The target is an immunity protein 30 domain-containing protein from Bacillota, and the sequence used here may represent a single domain of it: MIKKLEEKLLQGKYTDAEKICKKMSRKDLGNMIMNIAYETESISVYSFIQYMIYKTEQLEWMELAIDVMINPLCFLEGAYSIALFHSREVLRIEKNVENLERILFFYHIPEKLVSIEEAKEIAKEILKMDPTNKVVFELNL

The binder is a nanobody (VHH) of 115 residues, with this starting sequence: QLQLVESGGGLVQAGGSMRLSCAASRNIESDSVGWHRQAPGKQRELVAKIAGDGAPYADSVKGRFTISRDNTKNTVYLQMNSLKVEDTAVYYCAALDLGPYLYYWGQGTQVTVSS

Predicted complex (target, then binder):
Amino acid sequence: MIKKLEEKLLQGKYTDAEKICKKMSRKDLGNMIMNIAYETESISVYSFIQYMIYKTEQLEWMELAIDVMINPLCFLEGAYSIALFHSREVLRIEKNVENLERILFFYHIPEKLVSIEEAKEIAKEILKMDPTNKVVFELNL
Amino acid sequence: QLQLVESGGGLVQAGGSMRLSCAASRNIESDSVGWHRQAPGKQRELVAKIAGDGAPYADSVKGRFTISRDNTKNTVYLQMNSLKVEDTAVYYCAALDLGPYLYYWGQGTQVTVSS
Repeated sequence: MIKKLEEKLLQGKYTDAEKICKKMSRKDLGNMIMNIAYETESISVYSFIQYMIYKTEQLEWMELAIDVMINPLCFLEGAYSIALFHSREVLRIEKNVENLERILFFYHIPEKLVSIEEAKEIAKEILKMDPTNKVVFELNL
Repeated sequence: QLQLVESGGGLVQAGGSMRLSCAASRNIESDSVGWHRQAPGKQRELVAKIAGDGAPYADSVKGRFTISRDNTKNTVYLQMNSLKVEDTAVYYCAALDLGPYLYYWGQGTQVTVSS
């Protein structure tokens, strides 16, 4: 199963890859895609995830894109910028403390993809929902 | 709250080896943990990361550095072999707690590689 999915992803056969994915539980699918990304470090894994985001508009695919770019594909040029893009996409769809906290990760990394000015605005939003939020206090925002 | 403490740095001759340790104040098995480095006058850069099922590396260290984790000691290691002068930097351990998406940094340990 995993080797067949890997082959389709590397070949760009995303219609076939989608058929394989529909036979799996959501948890097993996420783990399998992460494993393939770790083994191959291939941009085609992300491209398939984006294909699925485009077809389904499901938050879970957007969250998988974030995870893939932060972890297995983190050394690809632009990986964290892509992760930030999808983090903002998720936040626009579902505004909550967890999704706001995810934006602050991009403030704290050395690349500083989120400015201190935006981070302070995000922190204000978080504190309205969770006045004792640990992330805001740990970051001194 | 997570505290990270790096150790194992120091002076080493080019071609030598060194192992860095990053001790965590709690279990970090489910965290994404990485080593970064910052050479004088340069931006801090990711060197290696360990999360779940895998460990990607920067091209400049592939085949020479190995990141590993001992969950019984809440410690992440960076084994550095075939060291080069350009590996001279302060090495930082960083962990991302995926629960609250909170990123923690250690204080850093100096590695100096002499020719």

Residues are numbered sequentially along each chain, not by an antibody scheme. All structures and effects on binding described here are computed rather than measured.

The site spans helices and loops and falls into two regions. In one, the binder's Ser32 in CDR1 hydrogen-bonds to target Asn71, while in CDR2 Lys49 bonds to target Tyr80 and the Ile70 backbone, and the Ala51 backbone bonds to target Tyr38. Binder Leu46, Pro56 and Ala58 gather around target Phe75, and binder Lys62 forms a salt bridge with target Glu41. In the other region, CDR3 covers a surface that includes the target's Glu101, Arg102, Phe105, His108, Ile109 and Val135. Each variant is made from and compared with the reference, the best design so far, which is initially the starting design.

With P56F+Y101F, the binder is predicted to hold the target far less firmly. In the reference, Pro56 of CDR2 rests against target Tyr38, Pro72 and Phe75, and Tyr101 of CDR3 against target Glu101 and Arg102. The variant cannot be placed reliably, so the added bulk at one position cannot be separated from the lost hydroxyl at the other.

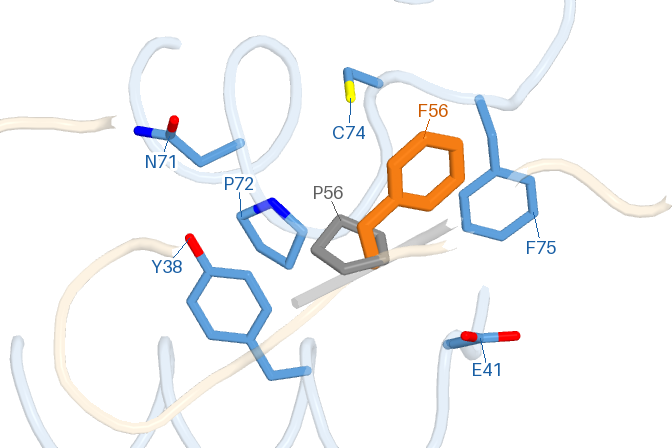
The P56F edit near target Tyr38, Pro72 and Phe75, with the old side chain in gray, the new one in orange and target residues in blue. Only one of the repeated predictions is pictured each time, with dashes for its possible hydrogen bonds; the text counts only contacts that most of the models share.

With P100V+Y101F+Y104F applied, binding is expected to be greatly reduced. Of these CDR3 residues, only Tyr101 is well engaged beforehand: Pro100 grazes target Glu101 and Val135, and Tyr104 has no lasting contact. No dependable pose emerges. Y101F is shared with the previous variant, which makes it a suspect without isolating it.

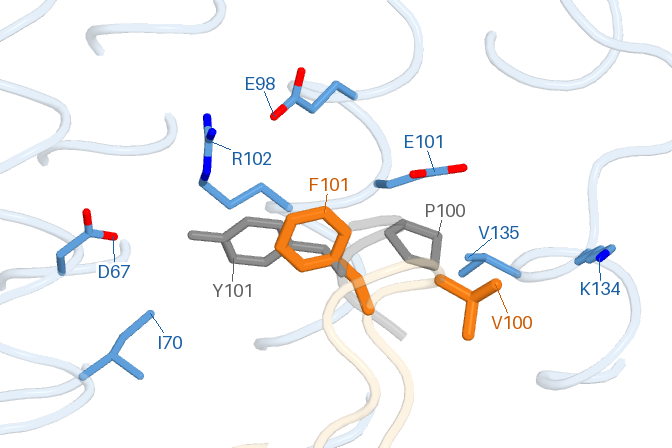
Y101F and P100V beside target Glu101, Arg102 and Val135.

The modeled complex suggests that A51T+Y57W+P100Y greatly loosens binding. Ala51 originally touches target Asn71 as well as bonding to Tyr38, whereas Tyr57 only brushes target Phe75 and Pro100 is similarly peripheral. All three side chains grow, but the variant's placement is too uncertain to show whether crowding is responsible.

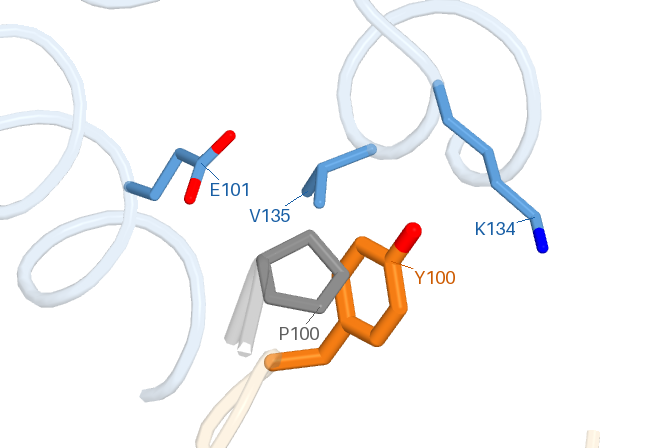
P100Y beside target Glu101, Lys134 and Val135.

With Y103R, the binder is predicted to grip the target much less firmly. Tyr103 in CDR3 lies against target Phe105, His108 and Ile109, and its backbone hydrogen-bonds to His108. The variant has no trustworthy pose, plausibly because a charged side chain is poorly suited to this largely nonpolar patch.

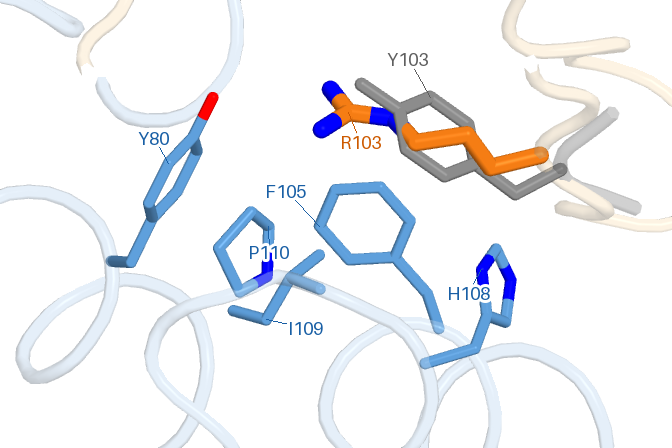
Y103R beside target Phe105, His108 and Ile109.

With Y57F+A58Y+Y103F applied, predicted binding falls sharply. Binder positions 57 and 103 each lose a hydroxyl, and a large ring replaces the Ala58 methyl that meets target Phe75. The complex is poorly defined, and the former contacts do not reveal which change matters.

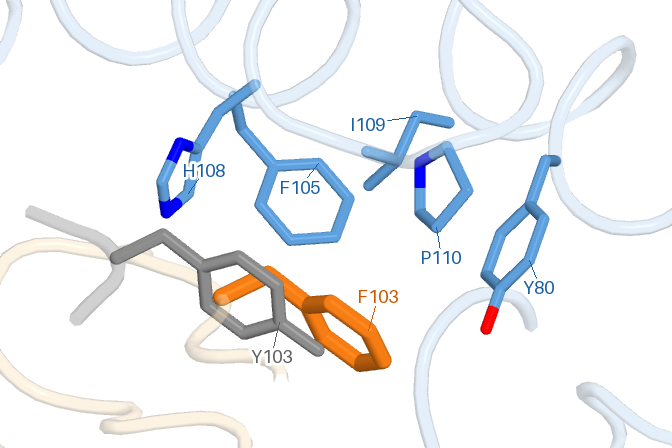
Y103F near target Phe105, His108 and Ile109.

The modeled complex suggests that Y101W tightens binding relative to the reference. The tyrosine leans on target Glu101 and Arg102, whereas the tryptophan keeps Arg102 and reaches Ile70 and Phe105. The larger indole probably buries hydrophobic surface that the smaller ring leaves exposed. Y101W is carried forward in the new reference.

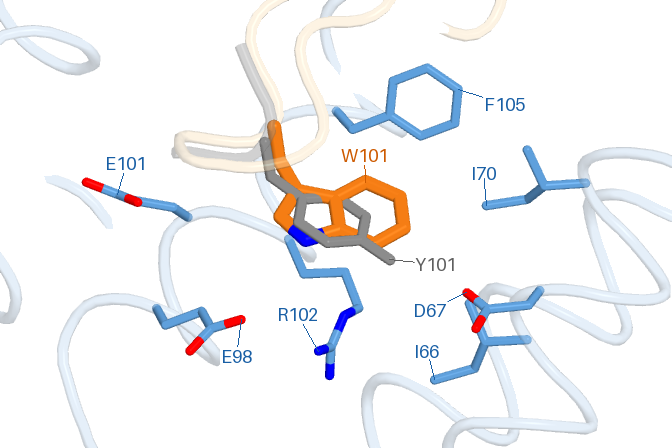
Y101W among target Ile70, Glu101, Arg102 and Phe105.

With K49I+W101K, the binder is expected to hold the target far less firmly. Isoleucine cannot reproduce the side-chain hydrogen bonds from Lys49 to target Tyr80 and the Ile70 backbone, and lysine at binder position 101 replaces the indole with a positive charge near target Arg102. Either could be costly, and no reliable pose is available to distinguish them.

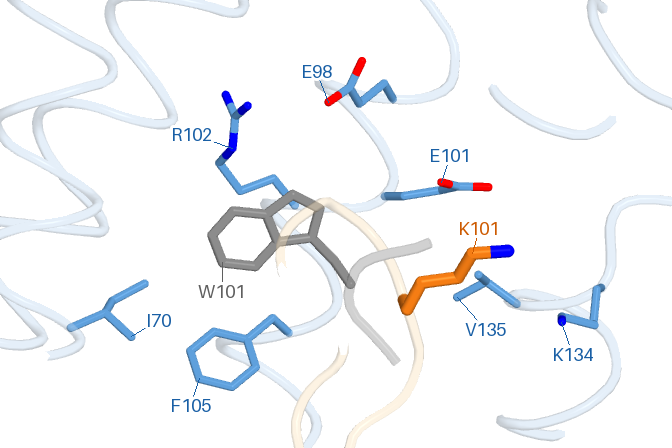
W101K, with the variant laid onto the earlier design's pose, near target Ile70, Arg102 and Phe105.

With P56A+P100T+Y103L applied, binding is predicted to be enhanced. Thr100 settles against target Val135, which the proline only skims. Ala56 keeps target Phe75 but gives up Tyr38 and Pro72, Leu103 retains only target Ile109, and the backbone hydrogen bonds from binder positions 51 and 103 disappear. With so much lost, the contacts do not readily explain the gain, and no single edit can be credited. All three enter the reference.

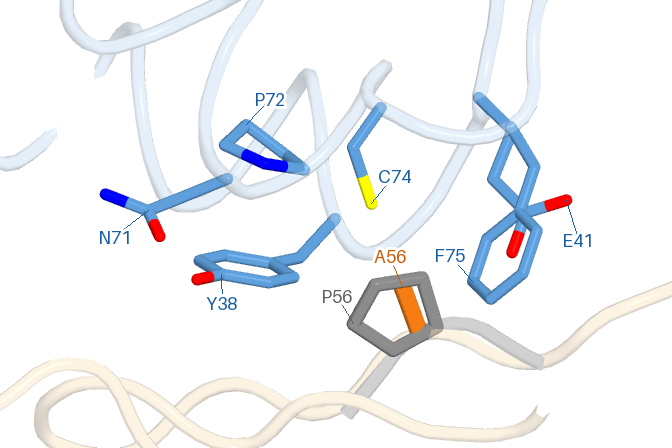
P56A near target Tyr38, Pro72 and Phe75.

The modeled complex suggests that G54T loosens binding considerably. Gly54 in CDR2 scarcely reaches target Tyr38; the threonine presses against it, while binder Ala51 loses its contact with target Asn71. A branched side chain may displace the loop, or disfavor a backbone conformation that glycine allows.

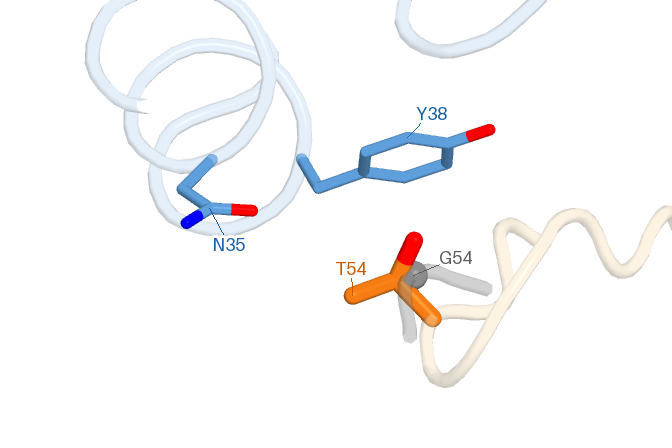
G54T beside target Asn35 and Tyr38.

With Y57D+G99L, the binder's predicted hold on the target is far weaker. Both original residues are marginal, with Tyr57 near target Glu41 and Phe75 and Gly99 near target Glu101. Repulsion between the aspartate and Glu41 is conceivable, as is strain in CDR3, but the variant yields no dependable structure in which to check.

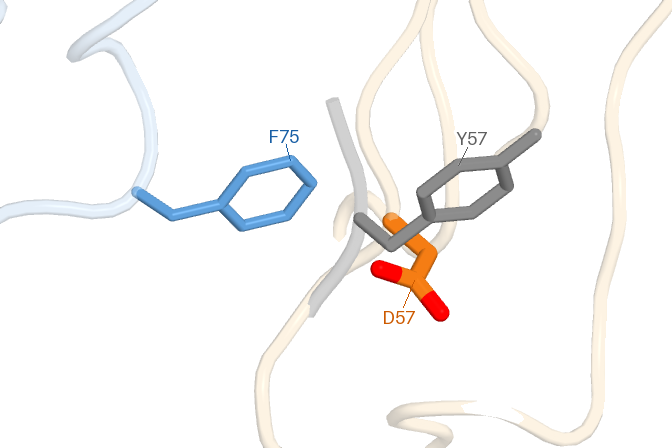
Y57D, with the variant laid onto the earlier design's pose, near target Phe75.

With A51L+L98F applied, binding is expected to be enhanced. Leu51 lies against target Asn71, as the alanine does, and Phe98 in CDR3 just reaches the same residue, where Leu98 has no persistent contact. Fuller packing around Asn71 is a possible explanation, though the contacts change little and the edits are not separated. Both are carried forward.

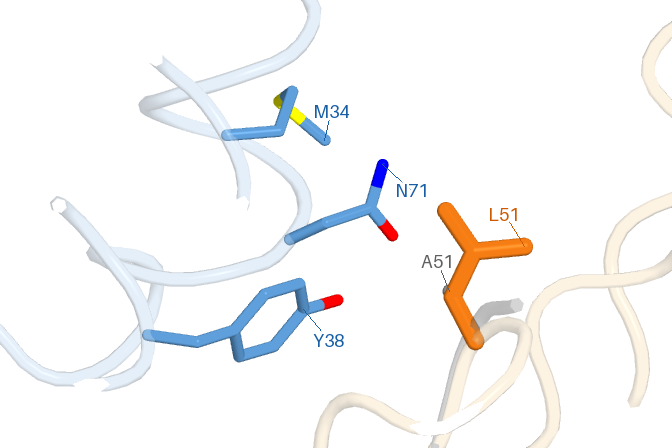
A51L near target Met34, Tyr38 and Asn71.

The modeled complex suggests that L51S+Y57V greatly loosens binding. Ser51 loses the leucine's contact with target Asn71, Val57 loses the tyrosine's faint contact with target Phe75, and the binder shifts on the target. The smaller side chains may leave CDR2 without enough support.

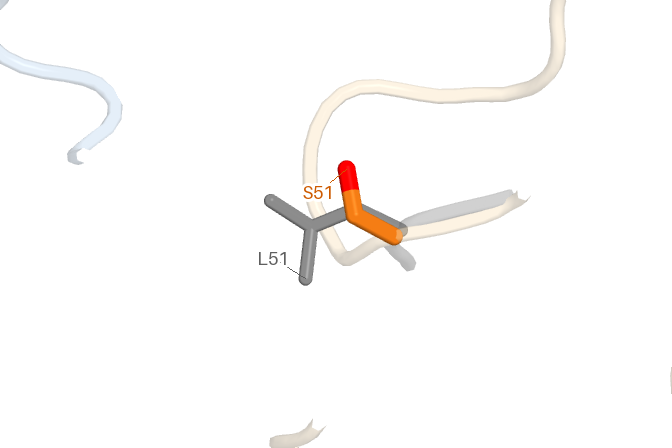
L51S, with the old binder laid onto the new pose and no target residue close enough to be drawn.

With A56W+L96Y+L102V, the binder is predicted to hold the target much less firmly. In the reference, Ala56 meets target Phe75, Leu96 meets target Phe105, and Leu102 spans target Val135, Glu138 and Leu139. Enlarging the first two and shortening the third could disturb both regions of the site, although the variant cannot be positioned with confidence.

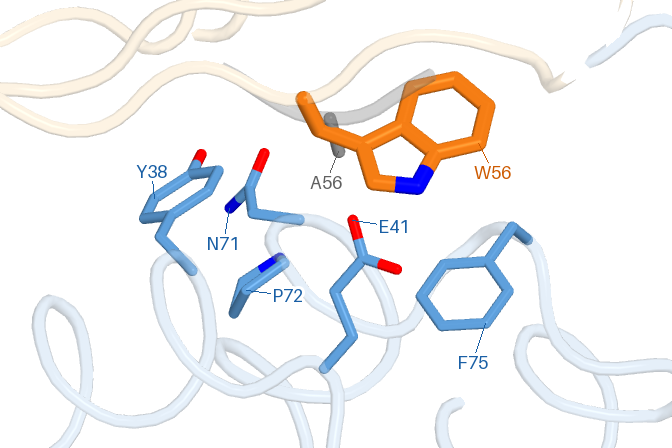
A56W near target Tyr38, Pro72 and Phe75.

With A55F+W101D+L103Q applied, computed binding is greatly reduced. Ala55 only grazes target Tyr38, but Trp101 by now contacts target Ile70, Glu101, Arg102 and Phe105 and bonds through its backbone to His108, while Leu103 covers target Ile109. No reliable pose results. Making both CDR3 residues polar probably sacrifices hydrophobic burial, and the aspartate may also repel target Glu101.

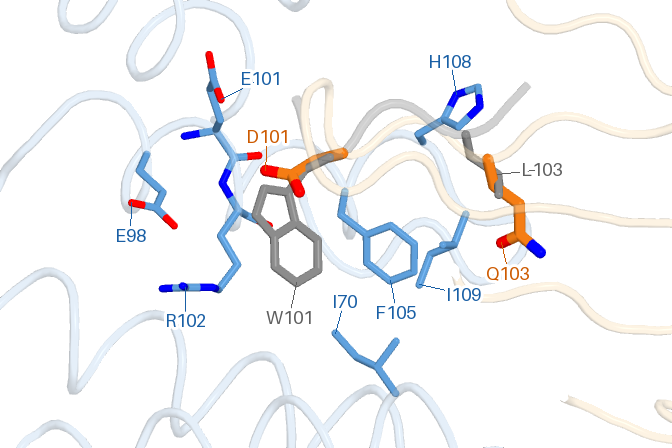
W101D and L103Q near target Ile70, Glu101, Phe105 and Ile109.

The modeled complex suggests that A56F loosens binding substantially. The alanine touches only target Phe75, whereas the phenylalanine also reaches Tyr38, Asn71, Pro72 and Cys74. Broader contact is therefore no guarantee of a better fit. The ring may crowd this part of the site, an inference consistent with the earlier variants containing P56F and A56W.

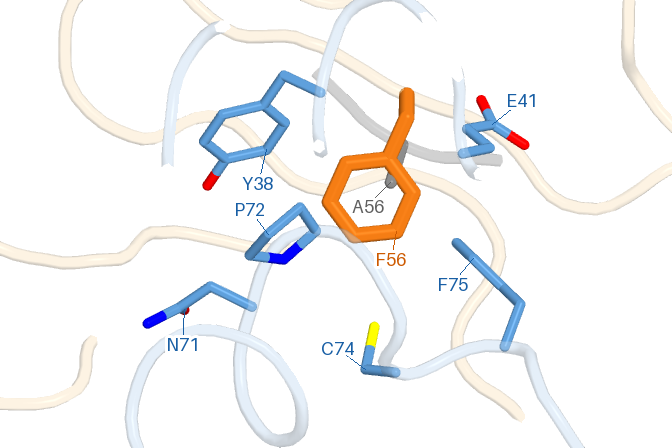
A56F among target Tyr38, Asn71, Pro72, Cys74 and Phe75.

With A58Y, the binder is predicted to hold the target about as firmly as before. Tyrosine and alanine both rest on target Phe75, and the ring finds no new partner, so the position seems to tolerate bulk without benefiting from it. This hints that the loss with Y57F+A58Y+Y103F involves the other edits, although the background differs. The reference is unchanged.

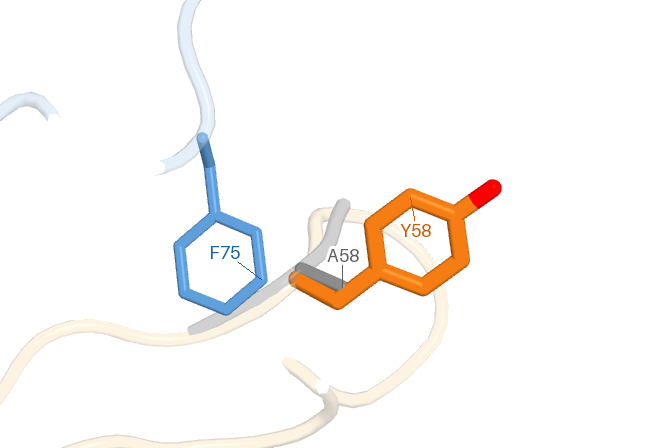
A58Y beside target Phe75.

With S32G+Y57V+W101Y applied, binding is expected to be much reduced. Gly32 loses the hydrogen bond to target Asn71, and Val57 remains at the fringe of target Phe75. Tyr101 keeps target Arg102 and Phe105 and bonds to Asp67, but gives up Ile70, Glu101 and His108. Binder Lys49 also trades target Cys74 and Tyr80 for Asn71. The new hydrogen bonds apparently do not compensate for these losses.

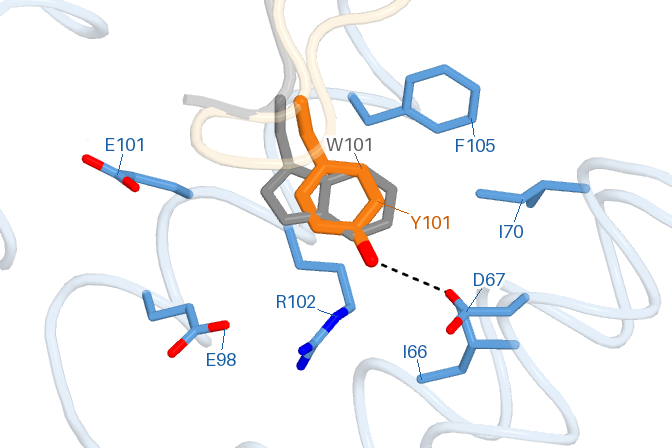
W101Y near target Asp67, Ile70, Arg102 and Phe105.

The modeled complex suggests that Y57V+W101Q greatly loosens binding. Val57 still brushes target Phe75, but Gln101 retains only a glancing contact with target Phe105, and binder Thr100 comes away from target Val135. The contacts point to the missing indole, although every variant containing Y57V fares poorly and its contribution cannot be excluded.

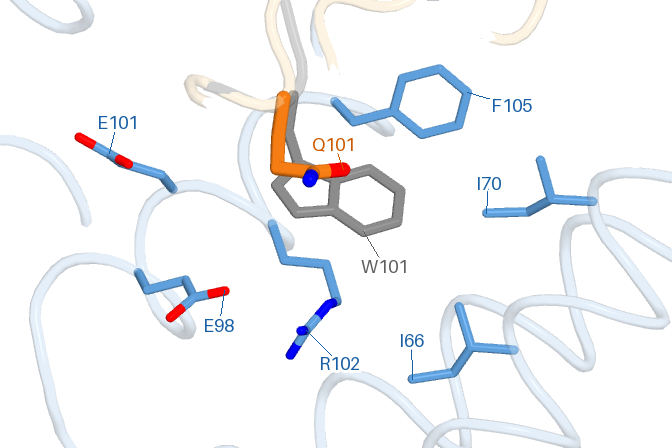
W101Q near target Ile70, Arg102 and Phe105.

The best design overall carries A51L+P56A+L98F+P100T+Y101W+Y103L. It is predicted to bind far better than the starting design, and its interface is modeled with confidence. Its sequence is: QLQLVESGGGLVQAGGSMRLSCAASRNIESDSVGWHRQAPGKQRELVAKILGDGAAYADSVKGRFTISRDNTKNTVYLQMNSLKVEDTAVYYCAALDFGTWLLYWGQGTQVTVSS

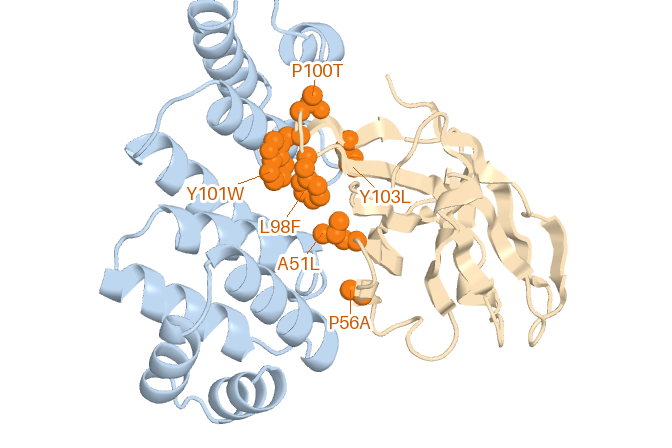
The final complex, with the target in pale blue, the binder in pale orange and the side chains that differ from the start as orange spheres.

The predictions favor a binder whose CDR3 presents hydrophobic side chains to this target. The clearest preference is for tryptophan at binder position 101, against target Ile70, Arg102 and Phe105, the only gain traced to a single edit. Around it, binder Leu96, Leu102 and Leu103 cover target Phe105, Val135 and Ile109 respectively, Thr100 also meets target Val135, and framework Trp105 rests on target Pro110.

In the other region, the favored design keeps the polar links from binder Ser32 to target Asn71, from Lys49 to target Ile70 and Tyr80, and from Lys62 to target Glu41, although none is tested alone. It places Leu51 against target Asn71 and surrounds target Phe75 with Leu46, Ala56 and Ala58, the last of which can also be tyrosine. The predictions argue for keeping glycine at binder position 54 and a small residue at 56, and for avoiding arginine at 103. Less directly, because the evidence comes from combined edits, they also disfavor charged or smaller polar residues at binder position 101 and replacement of the binder's Tyr57, despite its slight contact with the target.